The target was the peptidase C51 domain of the N-acetylmuramoyl-L-alanine amidase Sle1 from Staphylococcus aureus.

Target sequence: ASATTTNRGYNTPVFSHQNLYTWGQCTYHVFNRRAEIGKGISTYWWNANNWDNAAAADGYTIDNRPTVGSIAQTDVGYYGHVMFVERVNNDGSILVSEMNYSAAPGILTYRTVPAYQVNNYRYIH

Starting minibinder: SFRKAYNRMMDMMENFAKMNGSKKQLKKAKKIFKEIRKAFKKLEKKGKPTFKSVRKFIKKYGKKFYRAMGVDFDEDDAKEMARYMLLGV

Predicted complex (target, then binder):
Amino acid sequence: ASATTTNRGYNTPVFSHQNLYTWGQCTYHVFNRRAEIGKGISTYWWNANNWDNAAAADGYTIDNRPTVGSIAQTDVGYYGHVMFVERVNNDGSILVSEMNYSAAPGILTYRTVPAYQVNNYRYIH
Amino acid sequence: SFRKAYNRMMDMMENFAKMNGSKKQLKKAKKIFKEIRKAFKKLEKKGKPTFKSVRKFIKKYGKKFYRAMGVDFDEDDAKEMARYMLLGV
């Protein structure tokens, strides 16, 4: 039943914009990472706290389930925050990559989001 | 709302200039932001925004800003930004 891989993919529009996000910010990093995996996003989604709304308007699938390559998004903080999901672990935790979270703008860092916190984020596929 | 979308766009542009721009580029951008704020007040007074009015506004001022920052900004860019502003996202 649920073990069968569906042929139904996420709705993932693809954009080929130049990166107009501010260098060194979380949005800048995630834009580049999405482009690197062939899933380029719009450069006009504004600050991270707007990405879920803007992505929904562009027709992206958004839910609370992480997948490798998806964007973890939260409105927490003045501008919100976005991260790229690098790995989904068997225990339900995820490895994310991000800028401007625990280190200065432009410094790429990785962290594990424990399983009980994974549902605190929305995931843009 | 349209005003909230405008505010988000301005926050983005201001942060872009601060973080990406040279000292000279930031100075020029601040003058352009004053022009944009004044022009936006006039746009609001003309009533409910239309796609044409917003696209023209963004083409003029988006092009001015991004050109000052050394970045191309064409008609398609203006159309995309206008769409987001009118959708309120």
């Amino acid at each position: 039943a649920s073990a069968t891989t569906t042929n139904r993919g996420y709705n993932t529009p693809v954009f080929s914009h130049q990166n107009l996000y501010t260098w060194g910010q979380c949005t800048y990093h995630v834009f580049n990472r999405r482009a690197e995996i062939g899933k380029g996003i719009s450069t006009y989604w504004w600050n991270a706290n707007n990405w879920d709304n803007a992505a929904a308007a562009d027709g992206y699938t958004i839910d609370n389930r992480p997948t490798v390559g998806s964007i973890a998004q939260t409105d927490v903080g003045y501008y919100g925050h976005v991260m790229f999901v690098e790995r989904v672990n068997n225990d339900g935790s995820i490895l994310v990559s991000e800028m401007n979270y625990s280190a200065a703008p432009g410094i790429l860092t990785y962290r594990t989001v424990p399983a009980y916190q994974v549902n605190n984020y929305r995931y843009i596929h | 709302s349209f005003r909230k979308a405008y505010n988000r766009m301005m926050d983005m542009m201001e942060n872009f200039a601060k973080m990406n721009g040279s000292k000279k580029q930031l100075k020029k951008a601040k003058k352009i932001f004053k022009e944009i704020r004044k022009a936006f007040k006039k746009l609001e007074k003309k009533g409910k925004p239309t796609f044409k009015s917003v696209r023209k506004f963004i083409k003029k001022y988006g092009k001015k800003f991004y050109r000052a920052m050394g970045v191309d900004f064409d008609e398609d860019d203006a159309k995309e930004m206008a769409r987001y502003m009118l959708l309120g996202v």

Nothing here was measured; every structure and every outcome is a computed prediction.

## Mutant 1

We begin with Met19Asn+Tyr66Phe+Tyr84Asn. The binder's Met19, on helix 1, lay against target Thr22 and Pro105, and its Tyr66, on helix 3, against target Leu20. Its Tyr84, on helix 4, hydrogen-bonded to target Ser42 and Asp58 and leaned on Tyr44 and Trp45.

What these mutations produced was far weaker predicted binding. The binder could not be placed reliably. Losing the well-connected ring at 84 was a plausible cause, though no mutation was tested alone.

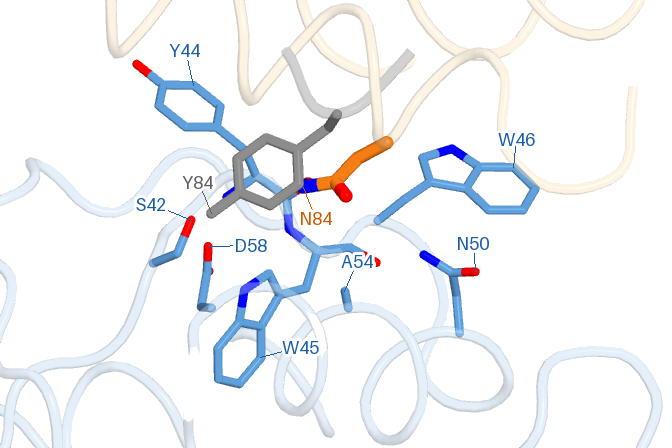
Tyr84Asn, with the old side chain gray, the new one orange, and target residues including Ser42, Tyr44, Trp45 and Asp58 blue. The close-ups each come from a single predicted structure, whose polar contacts are dashed; the description keeps to bonds found in a majority of the models.

## Mutant 2

Next, again from the starting design, came Met13Tyr+Val71Leu+Glu80Asp. In the binder, Met13 on helix 1 had no lasting contact, loop residue Val71 grazed target Gln18 and Leu20, and Glu80 on helix 4 rested on target Tyr44.

So here was the deal: this variant was predicted to bind better, and became the running best. The binder shifted, its Asp80 settling against target Phe15 and His17 and hydrogen-bonding to His17 and the Ala1 backbone. Leu71 met target Gln18, and Tyr13 brushed target Leu20. Any of the three could have contributed.

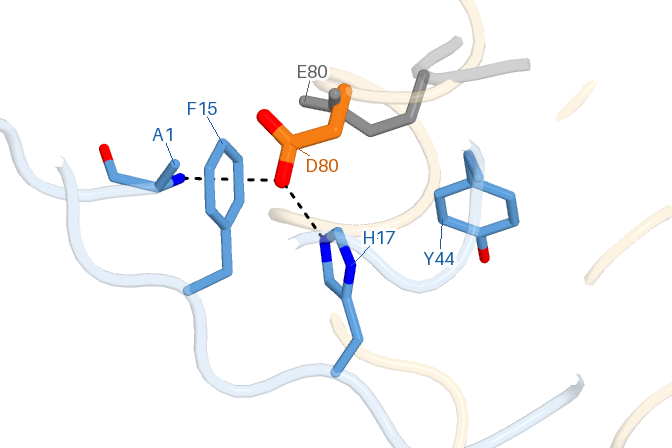
Glu80Asp beside target Ala1, Phe15, His17 and Tyr44.

## Mutant 3

Asp80Glu restored the longer acid where aspartate had touched target Ala1, Phe15 and His17.

In this variant, predicted recognition of the target was poorer. Glu80 kept target Phe15 and the His17 hydrogen bond but lost Ala1, while binder Met12 left target Trp46. With the charge unchanged, the shorter side chain apparently fitted better, and Asp80 stayed.

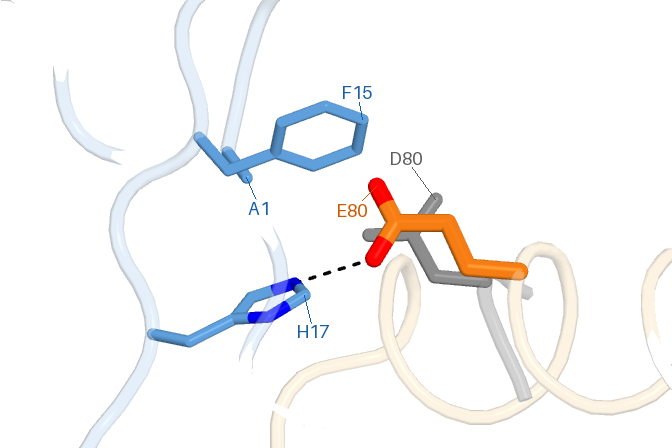
Asp80Glu beside target Ala1, Phe15 and His17.

## Mutant 4

Asp77Gln replaced a helix 4 residue that hydrogen-bonded to target Tyr44.

With the running best as the baseline, it lowered predicted affinity. No dependable binding arrangement emerged. Glutamine can form hydrogen bonds too, so aspartate's charge or shorter reach may have been what mattered.

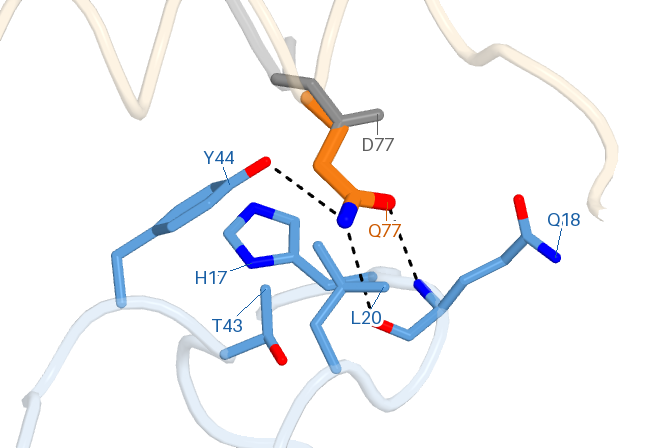
Asp77Gln with target His17, Gln18, Leu20, Thr43 and Tyr44.

## Mutant 5

Leu71Tyr+Asp77Val changed both the loop contact with target Gln18 and that same partner of target Tyr44.

The binder bearing this pair was predicted to underperform the running best by a wide margin, and its position on the target was uncertain. Valine's side chain cannot hydrogen-bond, and tyrosine might have crowded the loop, but their effects could not be separated.

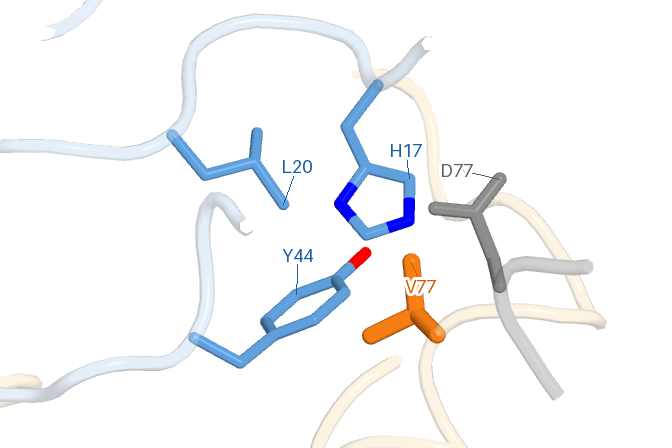
Asp77Val with target His17, Leu20 and Tyr44.

## Mutant 6

Now to helix 1, where Phe16Tyr added a hydroxyl to a ring lying against target Leu20.

What Phe16Tyr produced was tighter predicted binding, and it joined the running best. Tyr16 still lay against target Leu20, so the hydrophobic contact survived, but the contacts did not explain the gain.

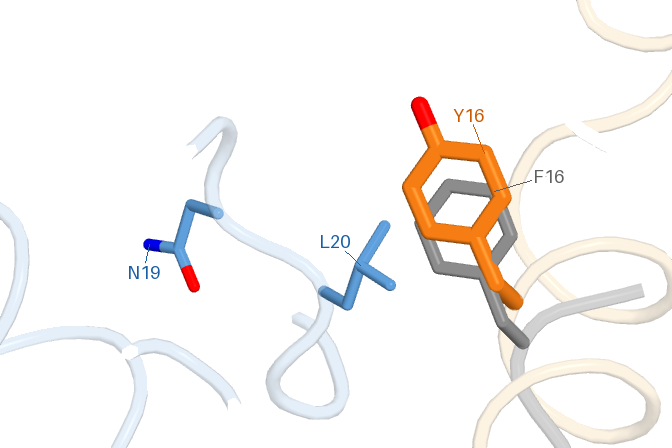
Phe16Tyr beside target Asn19 and Leu20.

## Mutant 7

Met19Gln put an amide where methionine by now only skimmed target Thr22.

Here was the deal with Met19Gln: it was predicted to bind about the same, and was not kept. Gln19 rested on target Thr22 and Trp23 and hydrogen-bonded to the Trp23 backbone. Perhaps that bond merely repaid the cost of taking the amide out of water.

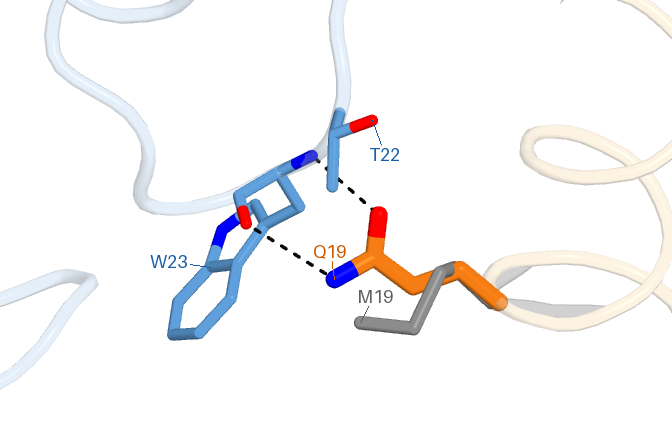
Met19Gln beside target Thr22 and Trp23.

## Mutant 8

Met19Gln+Lys63Arg repeated that mutation near target Thr22 and changed a helix 3 lysine with no regular target partner.

In this variant, predicted recognition was intact but no better, so the running best stood. Gln19 again reached the target's Trp23 backbone, while binder Met12 lost target Trp46. Arg63 kept the charge and found no partner, so it probably mattered little.

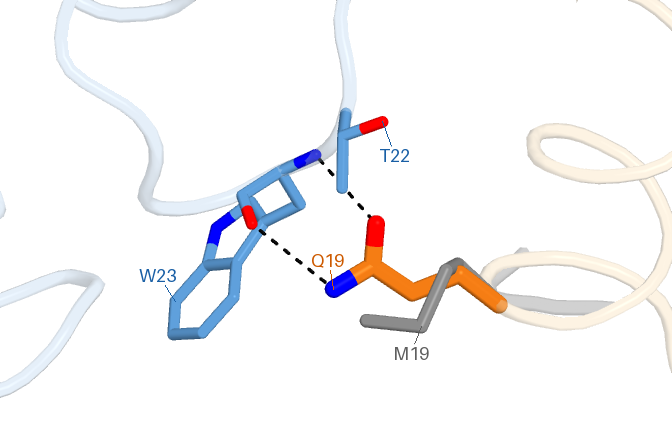
Met19Gln in the double mutant, with target Thr22 and Trp23.

## Mutant 9

Asp76Glu lengthened a helix 4 acid that just reached target Ala1.

Against the running best, it probably lowered predicted affinity. Glu76 sat more fully on target Ala1, but binder Asp77 switched its hydrogen bond from target Tyr44 to His17. That may have been a poor trade.

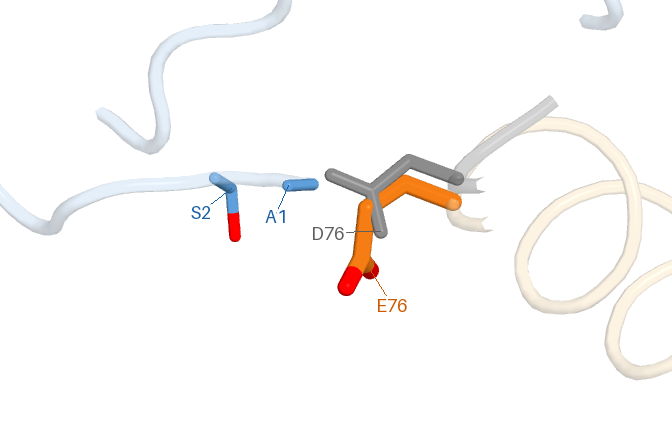
Asp76Glu beside target Ala1 and Ser2.

## Mutant 10

Staying on helix 4, consider Met81Phe+Tyr84Arg. Met81 touched target Tyr44; Tyr84 did too, and also hydrogen-bonded to target Ser42, Trp45 and Asp58.

The binder bearing these mutations underperformed the running best in the predictions. Phe81 reached target Tyr44 and Trp46. Arg84 kept target Ser42 and Tyr44 and formed a salt bridge with Asp58, but lost Trp45. Charge pairing may not have made up for the ring, although the bulkier Phe81 could also have been responsible.

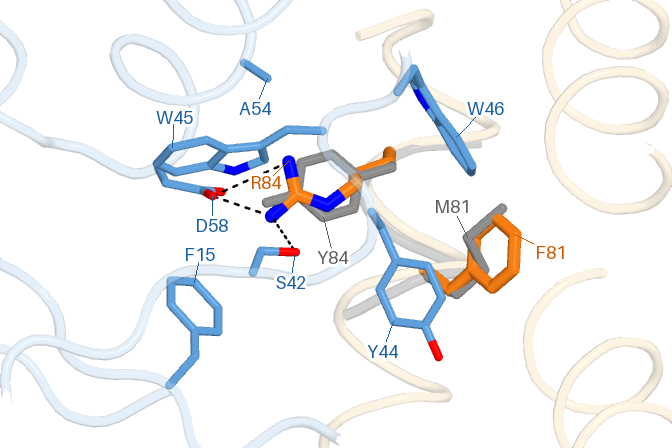
Met81Phe+Tyr84Arg with target residues including Ser42, Tyr44, Trp45, Trp46 and Asp58.

## Mutant 11

Then came Met12Asp+Asp76Trp. Met12, on helix 1, nestled among target Leu20, Tyr21 and Trp46, whereas Asp76 only grazed target Ala1.

What this pair produced was much weaker predicted binding, with no trustworthy placement of the binder. Putting a charge into a hydrophobic patch seemed the likelier problem, though the large tryptophan could not be excluded.

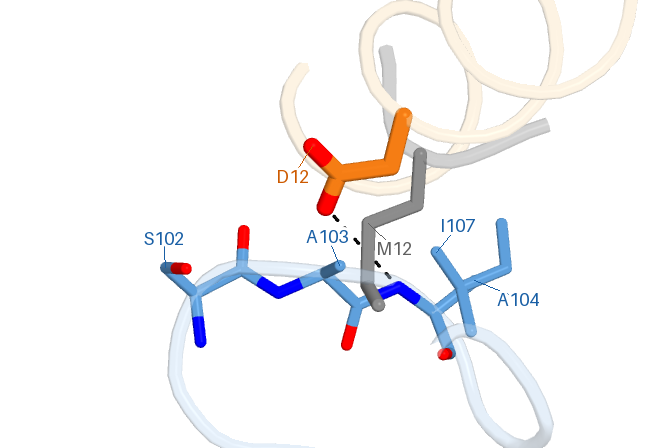
Met12Asp, with the old binder laid onto the new pose, near target Ser102, Ala103, Ala104 and Ile107.

## Mutant 12

In Tyr6Phe+Asp74Thr+Asp80Glu, neither Tyr6 on helix 1 nor loop residue Asp74 had a steady partner, while Asp80 engaged target Phe15 and His17.

So here was the deal: this variant was predicted to bind worse. Phe6 and Thr74 stayed out of contact. Glu80 touched target Phe15, His17 and Tyr44, but lacked the His17 hydrogen bond and approached the negatively charged Asp58. As in mutant 3, the longer acid looked the likely liability.

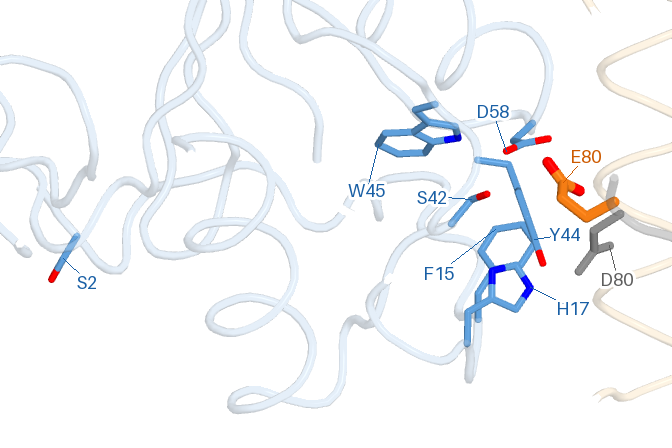
Asp80Glu with target residues including Phe15, His17, Tyr44 and Asp58.

## Mutant 13

Met19Asn+Leu71Val+Tyr84His altered light contacts, Met19's with target Thr22 and Leu71's with target Gln18 and Leu20, along with Tyr84's network around target Ser42, Tyr44, Trp45 and Asp58.

In this variant, modelled recognition was poorer. Asn19 and Val71 kept their glancing contacts. His84 hydrogen-bonded to target Asp58 and the Tyr44 backbone but missed Ser42 and Trp45, suggesting that the smaller ring could not span the site.

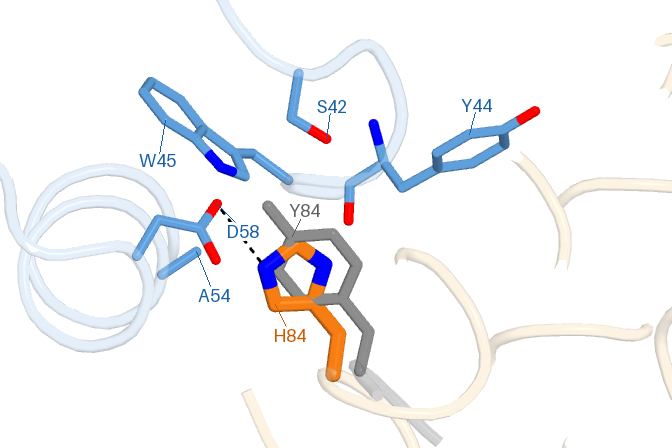
Tyr84His with target Ser42, Tyr44, Trp45, Ala54 and Asp58.

## Mutant 14

Met19Glu+Lys23Glu+Tyr84Asn changed the methionine beside target Thr22, a helix 2 lysine without lasting contacts, and the tyrosine spanning target Ser42, Tyr44, Trp45 and Asp58.

With the running best as the baseline, these mutations lowered computed affinity. Neither glutamate engaged the target, and Asn84 retained only its hydrogen bond to target Asp58. Lost aromatic packing again offered an explanation, though the added negative charge might have contributed.

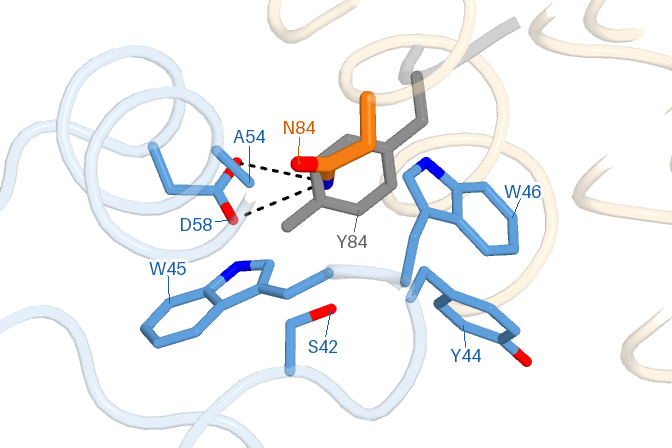
Tyr84Asn with target residues including Ser42, Tyr44, Trp45 and Asp58.

## Mutant 15

Asp74Thr+Lys79Arg changed a loop residue and a helix 4 residue, neither in sustained contact with the target.

The binder bearing this pair was predicted to outperform the running best, and took its place. Thr74 still had no partner, and Arg79 only brushed target Ala1. The contacts did not account for the improvement; an effect on the binder's loop shape or overall charge was conceivable.

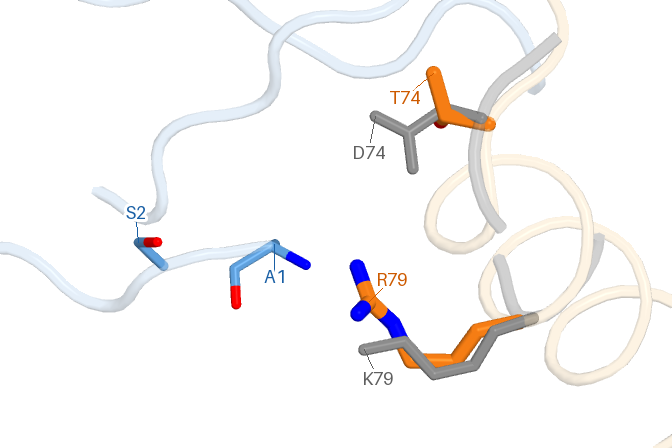
Asp74Thr+Lys79Arg with target Ala1 and Ser2.

## Mutant 16

Back on helix 1, Asn15Tyr replaced an amide that hydrogen-bonded to target Thr22.

What Asn15Tyr produced was far weaker predicted binding. Tyr15 merely skimmed target Thr22, binder Met12 lost target Tyr21, and binder Tyr13 lost target Leu20. New backbone hydrogen bonds between binder Val89 and target Trp46 and Asn50 evidently did not compensate. The small amide probably helped seat helix 1.

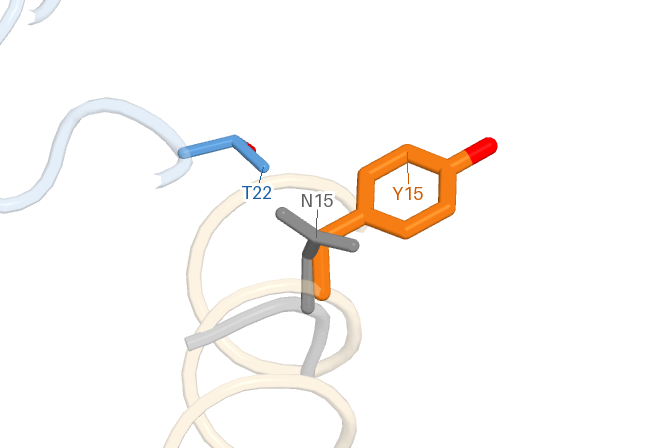
Asn15Tyr beside target Thr22.

## Mutant 17

Now take Leu71Val+Tyr84His+Val89Leu. Leu71 lay against target Gln18, Tyr84 engaged target Ser42, Tyr44, Trp45 and Asp58, and the binder's terminal Val89 touched target Ala57.

The deal here was that, by the prediction, this variant probably bound worse. His84 bonded to target Asp58 and touched Trp45, Trp46 and Ala54, but left Ser42 and Tyr44. Val71 made only light contact, and Leu89 none that lasted. Several small losses may have added up.

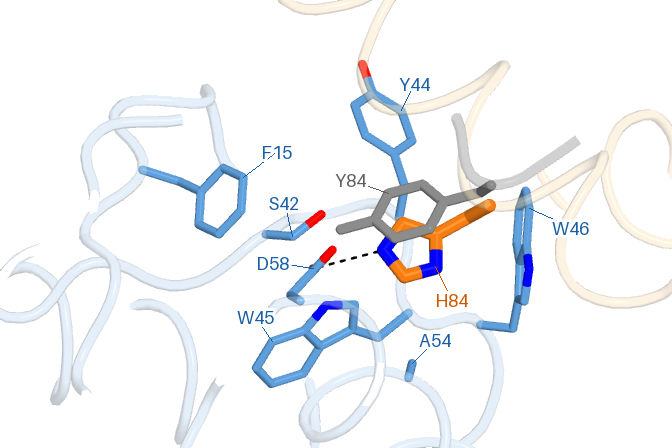
Tyr84His with target residues including Tyr44, Trp45, Trp46, Ala54 and Asp58.

## The overall best and what the target wants

The overall best was mutant 15, carrying Met13Tyr+Phe16Tyr+Val71Leu+Asp74Thr+Lys79Arg+Glu80Asp. It was predicted to bind far better than the starting design, with moderate confidence in the modelled interface.

Final sequence: SFRKAYNRMMDMYENYAKMNGSKKQLKKAKKIFKEIRKAFKKLEKKGKPTFKSVRKFIKKYGKKFYRAMGLDFTEDDARDMARYMLLGV

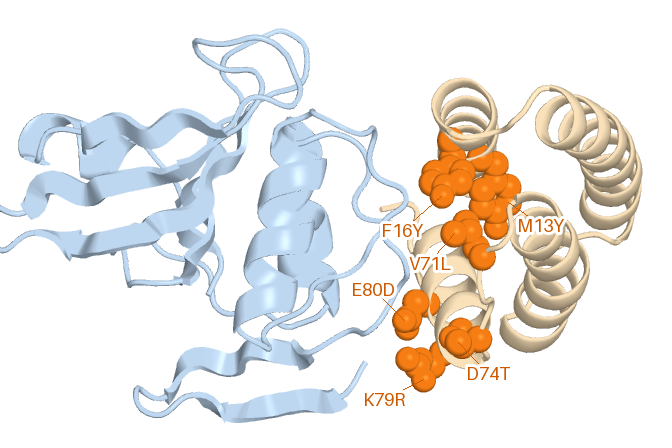
The final complex, with the target pale blue, the binder pale orange, and side chains that differ from the start as orange spheres.

So what did the predictions favor? On binder helix 4, they favored tyrosine at 84, combining ring packing against target Tyr44 and Trp45 with hydrogen bonds to Ser42, Trp45 and Asp58. Mutants with asparagine, histidine or arginine there fared worse or probably worse, though all carried other mutations. The predictions also favored short acids: binder Asp77 for target Tyr44, and binder Asp80 for target Phe15 and His17, each supported by a single mutation.

On helix 1, they favored a hydrophobic Met12 among target Leu20, Tyr21 and Trp46, a small polar Asn15 bonded to target Thr22, and tyrosine over phenylalanine at 16 against target Leu20. The binder's Tyr13, Leu71, Thr74 and Arg79 arrived in favorable combinations, so none earned individual credit.

The predictions argued against a bulky ring at binder position 15, replacing aspartate at 77 or 80 and, less certainly, a charge at 12 or a longer acid at 76. And as glutamine at 19 showed, an extra hydrogen bond did not necessarily raise predicted affinity.